Mutating a minibinder against a four helix bundle protein

The target is a four helix bundle protein from the Microgenomates group.

Target sequence: MKTYDIHERIYKFTVRVIVLVNKLPKTPSNLVIITQILRSVTSMGANDQEADGTLTKKDFINKFGIVRKENKETNFWLRLIADTNSKEIEKEAIEILAEGKELVAIISSILNKTRKK

Starting binder sequence: MSRISRFQKARELAAERFIENGGKLTEEDIKEIIEVGLKEGPYTLEQVKMKLAFTITYLEVMYEFQ

All structures and outcomes here are computed predictions, and none has been tested by experiment.

Would Arg3Ser + Thr57Glu + Tyr58Thr in the binder impair recognition of the target? Yes, recognition is predicted to suffer. Position 3, in a loop, only skims the target either way. In the binder's third helix, Glu57 trades a hydrogen bond to target Lys117 for one to Thr114, and the small Thr58 keeps target Ile6 and Ile110 but loses His7 and Phe60. Binder Glu60 also loses its salt bridge to target Lys117. No single mutation can be blamed, and the starting binder remains the best design so far.

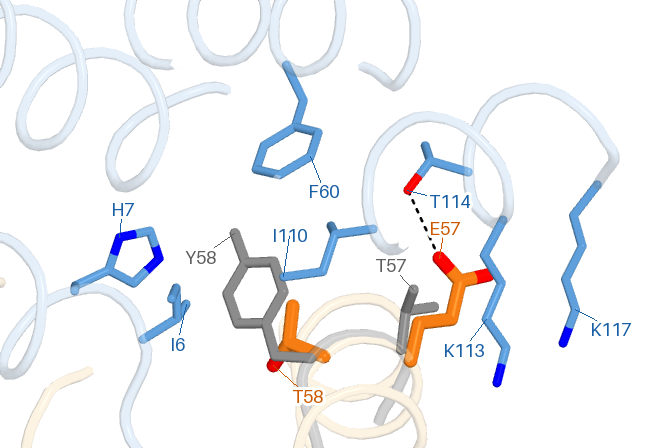
Tyr58Thr and Thr57Glu near target Ile6, Ile110 and Lys117, with old side chains gray, new ones orange and target residues blue. Each close-up shows one of several predicted models, with close polar atoms joined by dashes; the text counts only contacts that most of the models share.

Is Met62His likely to strengthen binding? No, it is predicted to weaken it. Met62, in the third helix, lies against target Tyr4, Asp5 and Ile6, whereas histidine touches Lys2 and Tyr4. A rigid, polar ring probably suits the greasy Ile6 less well than methionine does.

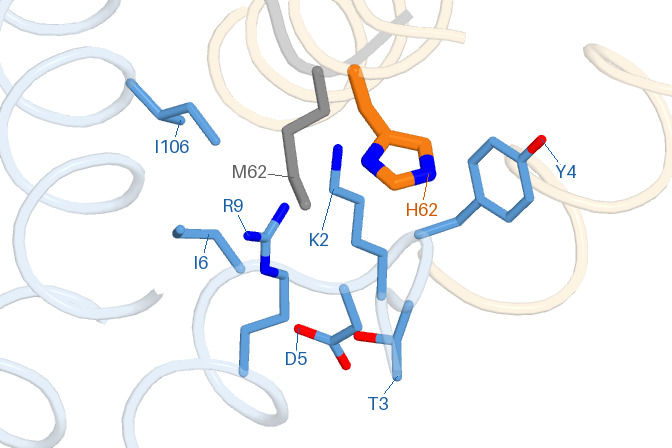
Met62His with target Lys2, Tyr4, Asp5 and Ile6.

How is predicted binding affected by Gln47Val? It isn't, really. Both side chains rest on target Leu55 from the third helix, which suggests that this contact needs only some nonpolar surface. Gln47 stays.

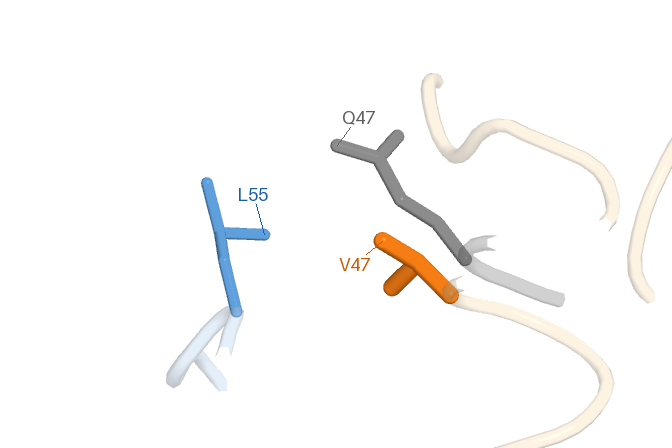
Gln47Val beside target Leu55.

Assume Thr57Gln is introduced. Is binding predicted to drop? Yes, it is. Glutamine still touches target Lys117 but hydrogen-bonds to Thr114 instead, and the salt bridge from binder Glu60 to that lysine disappears. Glu57 showed the same shift, so a longer polar side chain may disturb this corner.

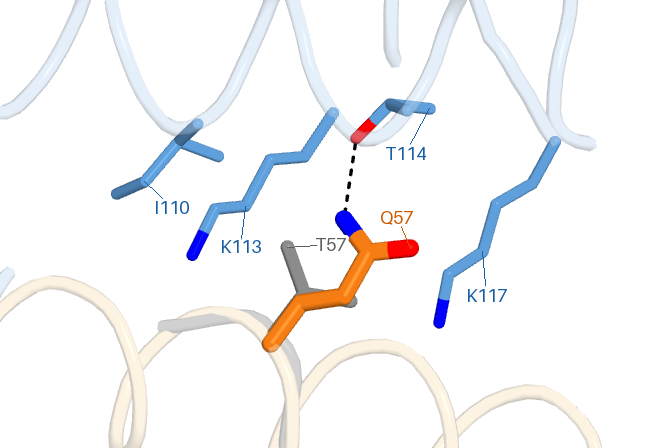
Thr57Gln with target Lys113, Thr114 and Lys117.

For the Lys51Ser variant, which way does predicted binding move? Downward. From the third helix, Lys51 donates a hydrogen bond to the backbone of target Asp52. Serine, probably too short to reach, makes no lasting contact, and a new bond from binder Arg6 to the backbone of target Gly53 does not compensate.

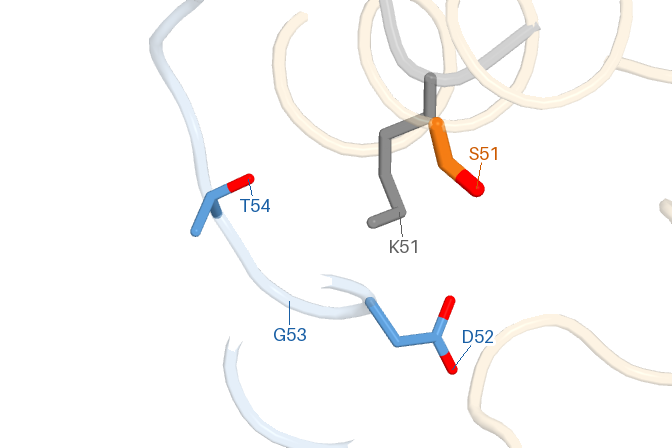
Lys51Ser with target Asp52, Gly53 and Thr54.

Tyr43Ile would impair recognition: true or false? True, according to the prediction. Neither side chain at this binder loop position holds a contact with the target, so there is no direct explanation. Elsewhere, binder Arg11 loses touch with target His7, and binder Met62 with target Asp5.

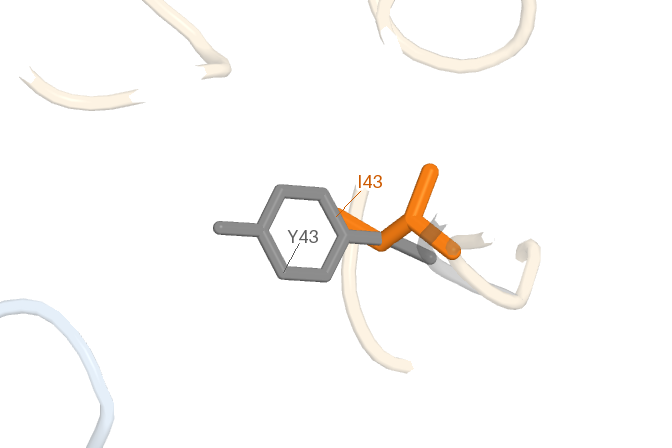
Tyr43Ile, with the old binder overlaid on the new pose and no target residue near enough to draw.

Is Arg3Gln likely to strengthen binding? No, the predicted effect is neutral. This loop arginine only grazes target Gln49, Glu50 and Gly53, so little seems lost when glutamine lets go. Arg3 stays.

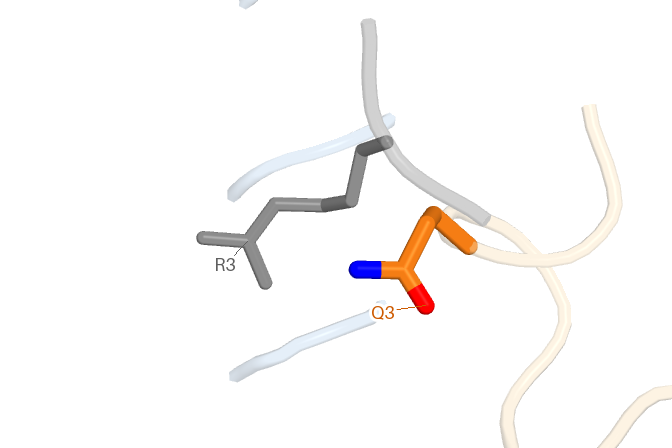
Arg3Gln, with the old binder overlaid on the new pose and no target residue close enough to show.

How does Phe54Arg affect predicted binding? Positively, and by a large margin. Phe54, in the third helix, leans on target Lys57 and Phe60. Arginine keeps the Phe60 contact and hydrogen-bonds to the backbone of target Ala51, Asp52 and Thr54, as well as the Thr54 side chain. Where a helix ends, as the target's does here, backbone carbonyls are often left free, and arginine's positively charged tip is well suited to them. This likely explains the gain, and the variant becomes the best design so far.

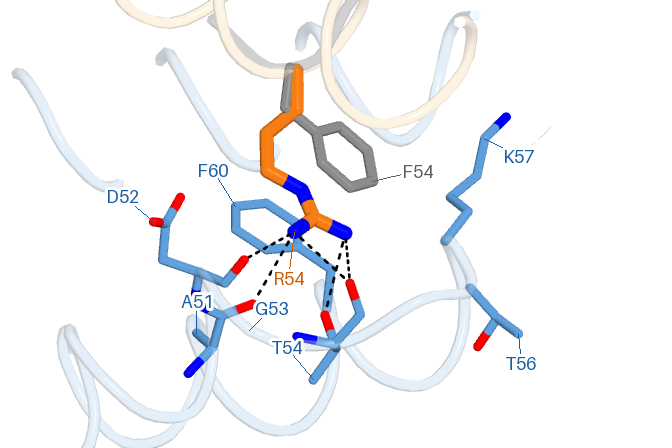
Phe54Arg with target Ala51, Asp52, Thr54 and Phe60.

Suppose Thr57Ile is added. Is binding predicted to drop? No, it is predicted to stay level. Isoleucine gives up the hydrogen bond to target Lys117 but nestles among Ile110, Lys113, Thr114 and Lys117. The wider nonpolar contact may offset the lost bond. Thr57 stays.

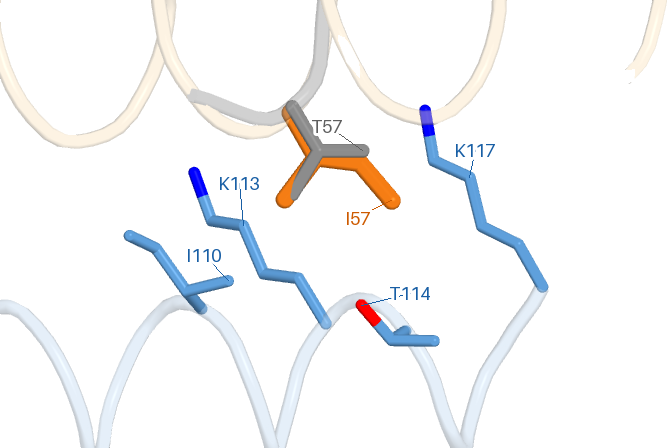
Thr57Ile among target Ile110, Lys113, Thr114 and Lys117.

In which direction does Arg11Met + Met50Phe + Met62Glu take predicted binding? Downward. In the binder's first helix, Met11 cannot keep arginine's salt bridge to target Asp52. In the third, Phe50 extends the contact with target Leu55 to Thr56 and Lys57, while Glu62 pairs with target Arg9 and keeps Ile6 but leaves Tyr4 and Ile106. The lost salt bridge and the lost nonpolar contacts are both plausible causes.

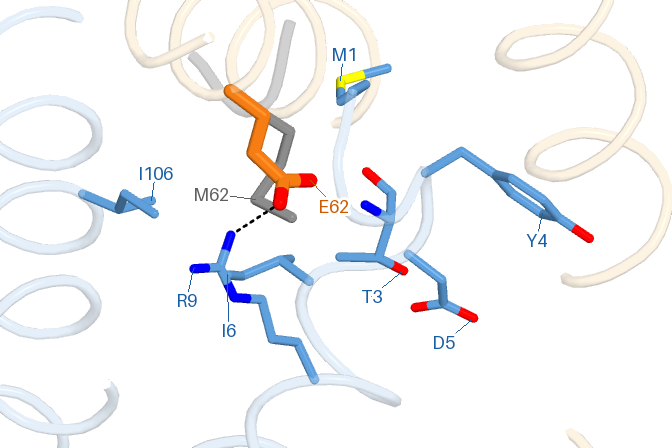
Met62Glu with target Tyr4, Ile6, Arg9 and Ile106.

Is it true that Arg54Tyr + Tyr63Trp + Phe65Leu would impair recognition? Yes, the predicted loss is large. Tyr54 keeps target Thr54 and Phe60 but loses arginine's backbone hydrogen bonds. Near the end of the third helix, Trp63 loses target Tyr4, and Leu65 only brushes target Ile106, where phenylalanine covered it and Ala105. The binder also shifts on the target, and this variant cannot apportion the damage.

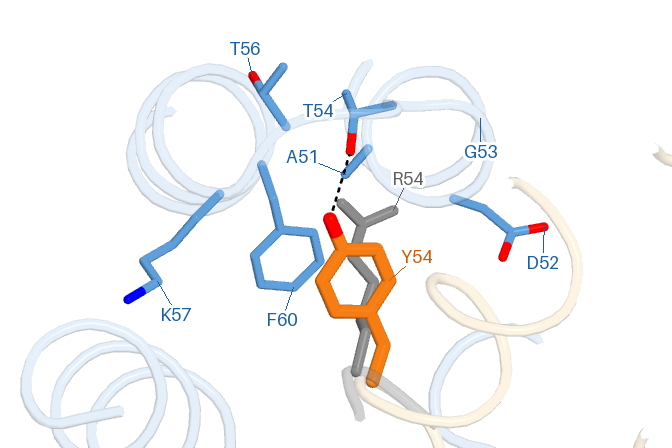
Arg54Tyr with target Ala51, Asp52, Thr54 and Phe60.

Is Leu59Trp likely to strengthen binding? No, the prediction is weaker binding. Leu59, in the third helix, has only slight contact with target Tyr4, while tryptophan lies against both Met1 and Tyr4. The contacts do not explain the decline, and touching more of the target is no guarantee of improvement.

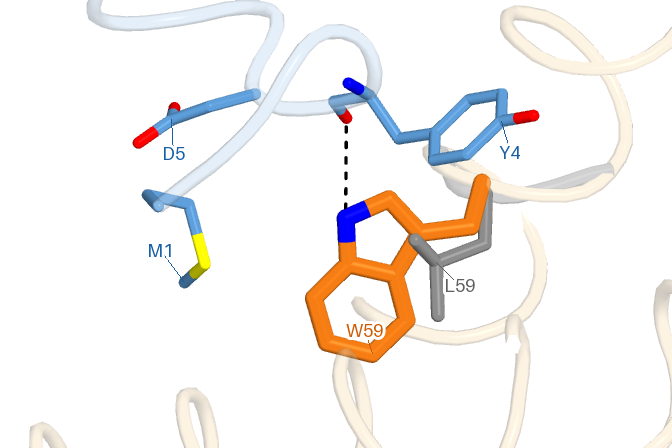
Leu59Trp with target Met1, Tyr4 and Asp5.

What does Phe65Leu alone do to predicted binding? It lowers it. Leucine holds target Ile106 but loses Ala105, and binder Met62 also slips off that isoleucine. The broad aromatic ring probably covers this nonpolar patch better.

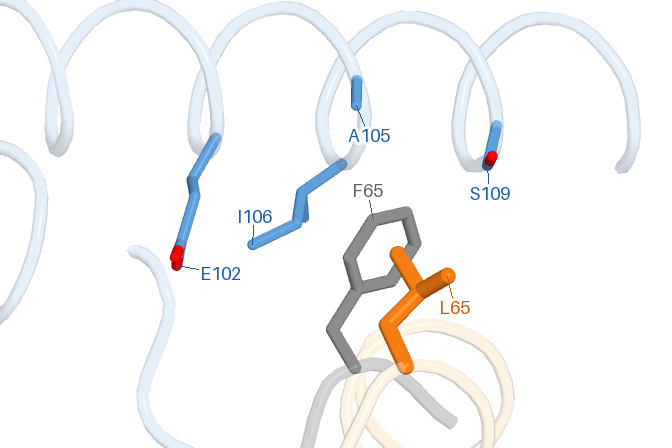
Phe65Leu with target Ala105 and Ile106.

Assume Tyr58Glu + Met62Leu + Tyr63Lys is introduced. Is binding predicted to drop? No, it is predicted to rise. Glu58 keeps target Ile6, His7 and Ile110 and gains a hydrogen bond to His7, though it loses Phe60 and swaps a hydrogen bond to Asp52 for a close approach of like charges. Leu62 keeps methionine's partners, target Tyr4, Ile6 and Ile106, and adds Asp5. Lys63 has less contact with target Tyr4 than tyrosine had, while binder Leu59 settles onto it. The His7 bond or leucine's fit may help, but neither is tested alone. All three mutations join Arg54 in the best design so far.

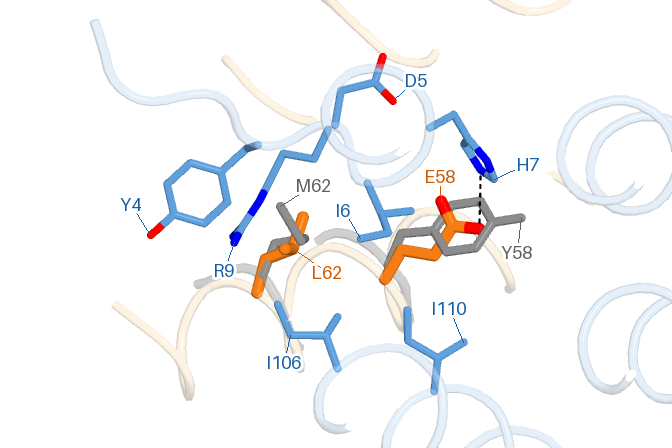
Tyr58Glu and Met62Leu with target Tyr4, Ile6, His7, Ile106 and Ile110.

For the Ile4Ala variant, which way does predicted binding go? Neither way, to speak of. This binder loop position does not engage the target with either side chain, which fits the result. Ile4 stays.

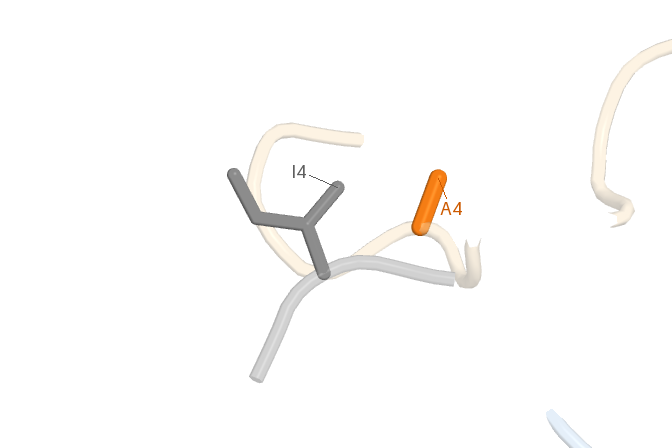
Ile4Ala, with the old binder overlaid on the new pose and no target residue within drawing range.

Would Lys51Gln impair recognition? Yes, it is predicted to. Glutamine only skirts target Asp52 and Thr54, and the hydrogen bond to the Asp52 backbone is gone. New salt bridges from binder Arg3 to target Asp5 and Asp52 do not rescue it. Together with the serine result, this suggests that lysine's reach and charge matter here.

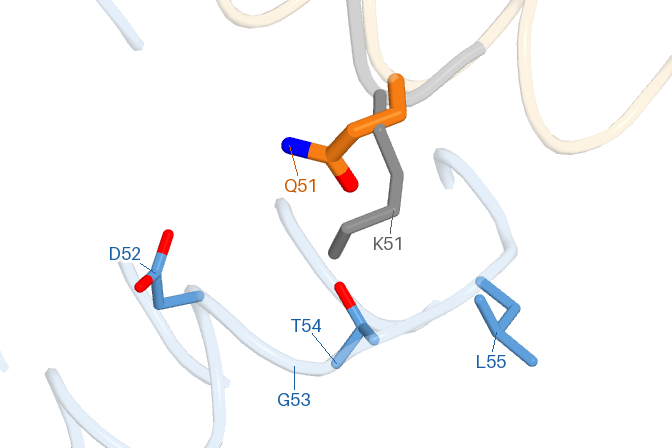
Lys51Gln with target Asp52, Gly53 and Thr54.

Is Met50Glu likely to strengthen binding? No, it is predicted to be about neutral. Methionine rests on target Leu55, whereas glutamate lies against Lys57, apparently an even trade. Met50 stays.

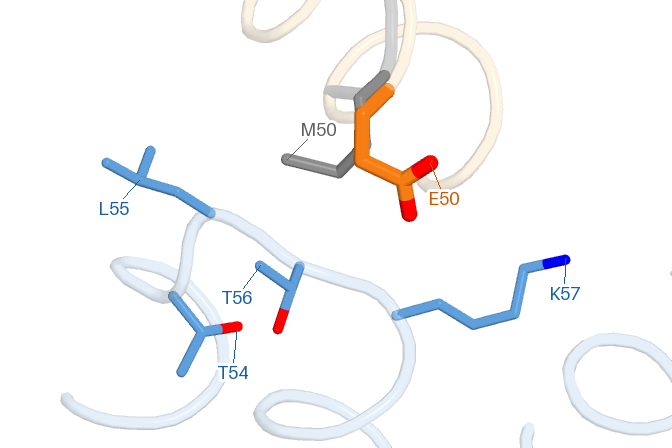
Met50Glu with target Leu55 and Lys57.

How is predicted binding affected by Ile33Val + Met50Glu + Thr57Ile? Hardly at all. Position 33, in the binder's second helix, stays clear of the target. Glu50 leaves target Leu55 for Thr56 and Lys57, hydrogen-bonding to the Lys57 backbone, and Ile57 again exchanges the bond to target Lys117 for nonpolar contact, including Ile110. Those two mutations were also neutral separately, and none of the three is kept.

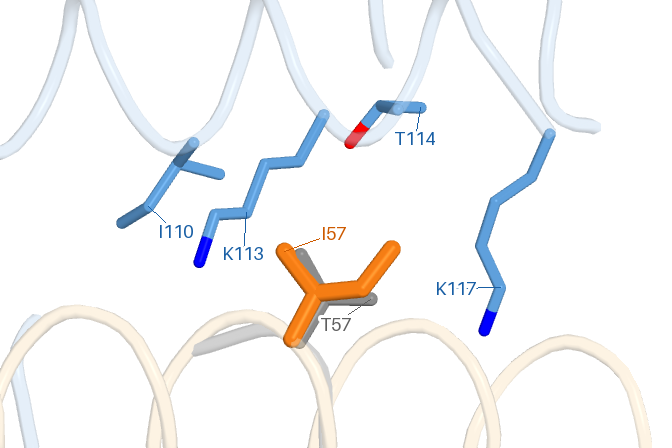
Thr57Ile with target Ile110, Lys113 and Lys117.

Suppose Arg54Tyr is made on its own. Is binding predicted to drop? Yes, sharply. Tyrosine still meets target Phe60 and finds a hydrogen bond to the Lys57 backbone, but arginine's bonds to target Ala51, Asp52 and Thr54 all vanish. Both phenylalanine and tyrosine fare far worse than arginine, which points to that hydrogen-bond network as the reason.

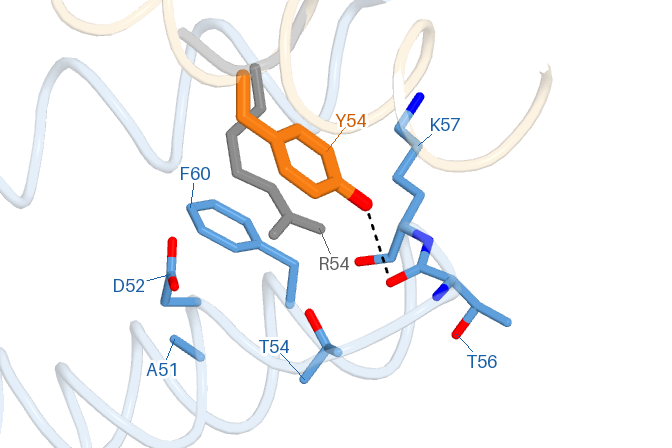
Arg54Tyr with target Ala51, Asp52, Thr54, Lys57 and Phe60.

The best design overall carries Phe54Arg + Tyr58Glu + Met62Leu + Tyr63Lys. It is predicted to bind far better than the starting binder, and its interface is modelled with confidence.

Final binder sequence: MSRISRFQKARELAAERFIENGGKLTEEDIKEIIEVGLKEGPYTLEQVKMKLARTITELEVLKEFQ

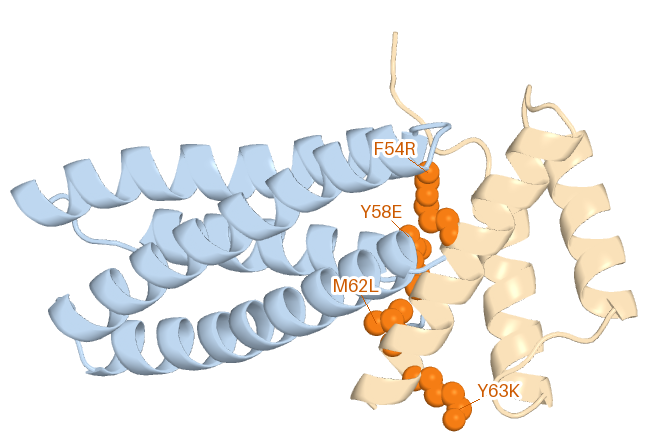
The final complex, with the target pale blue, the binder pale orange and the side chains that differ from the start as orange spheres.

The predictions favor a binder whose third helix joins a polar anchor to a nonpolar face. The anchor is Arg54, which hydrogen-bonds to the target backbone at Ala51, Asp52 and Thr54, supported by Lys51 on the Asp52 backbone. Binder Arg11 forms a salt bridge with that aspartate, though its value is never tested alone.

On the nonpolar face, they favor a hydrophobic side chain such as leucine at binder position 62, against target Tyr4, Ile6 and Ile106, and phenylalanine at 65, over target Ala105 and Ile106. Binder Val61 sits against target Ile106 and Ile110, and Glu60 and Glu64 pair with target Lys113. Position 58 accommodates a glutamate that reaches target His7, at least alongside Leu62 and Lys63. Position 57 accepts the branched threonine or isoleucine, and positions 3, 4, 47 and 50 tolerate the single mutations tried.

The predictions argue against aromatic rings at binder position 54, shorter neutral side chains at 51, glutamine at 57, tryptophan at 59, histidine at 62 and leucine at 65. They also favor keeping Tyr43, which rests on target Leu55 in the final design.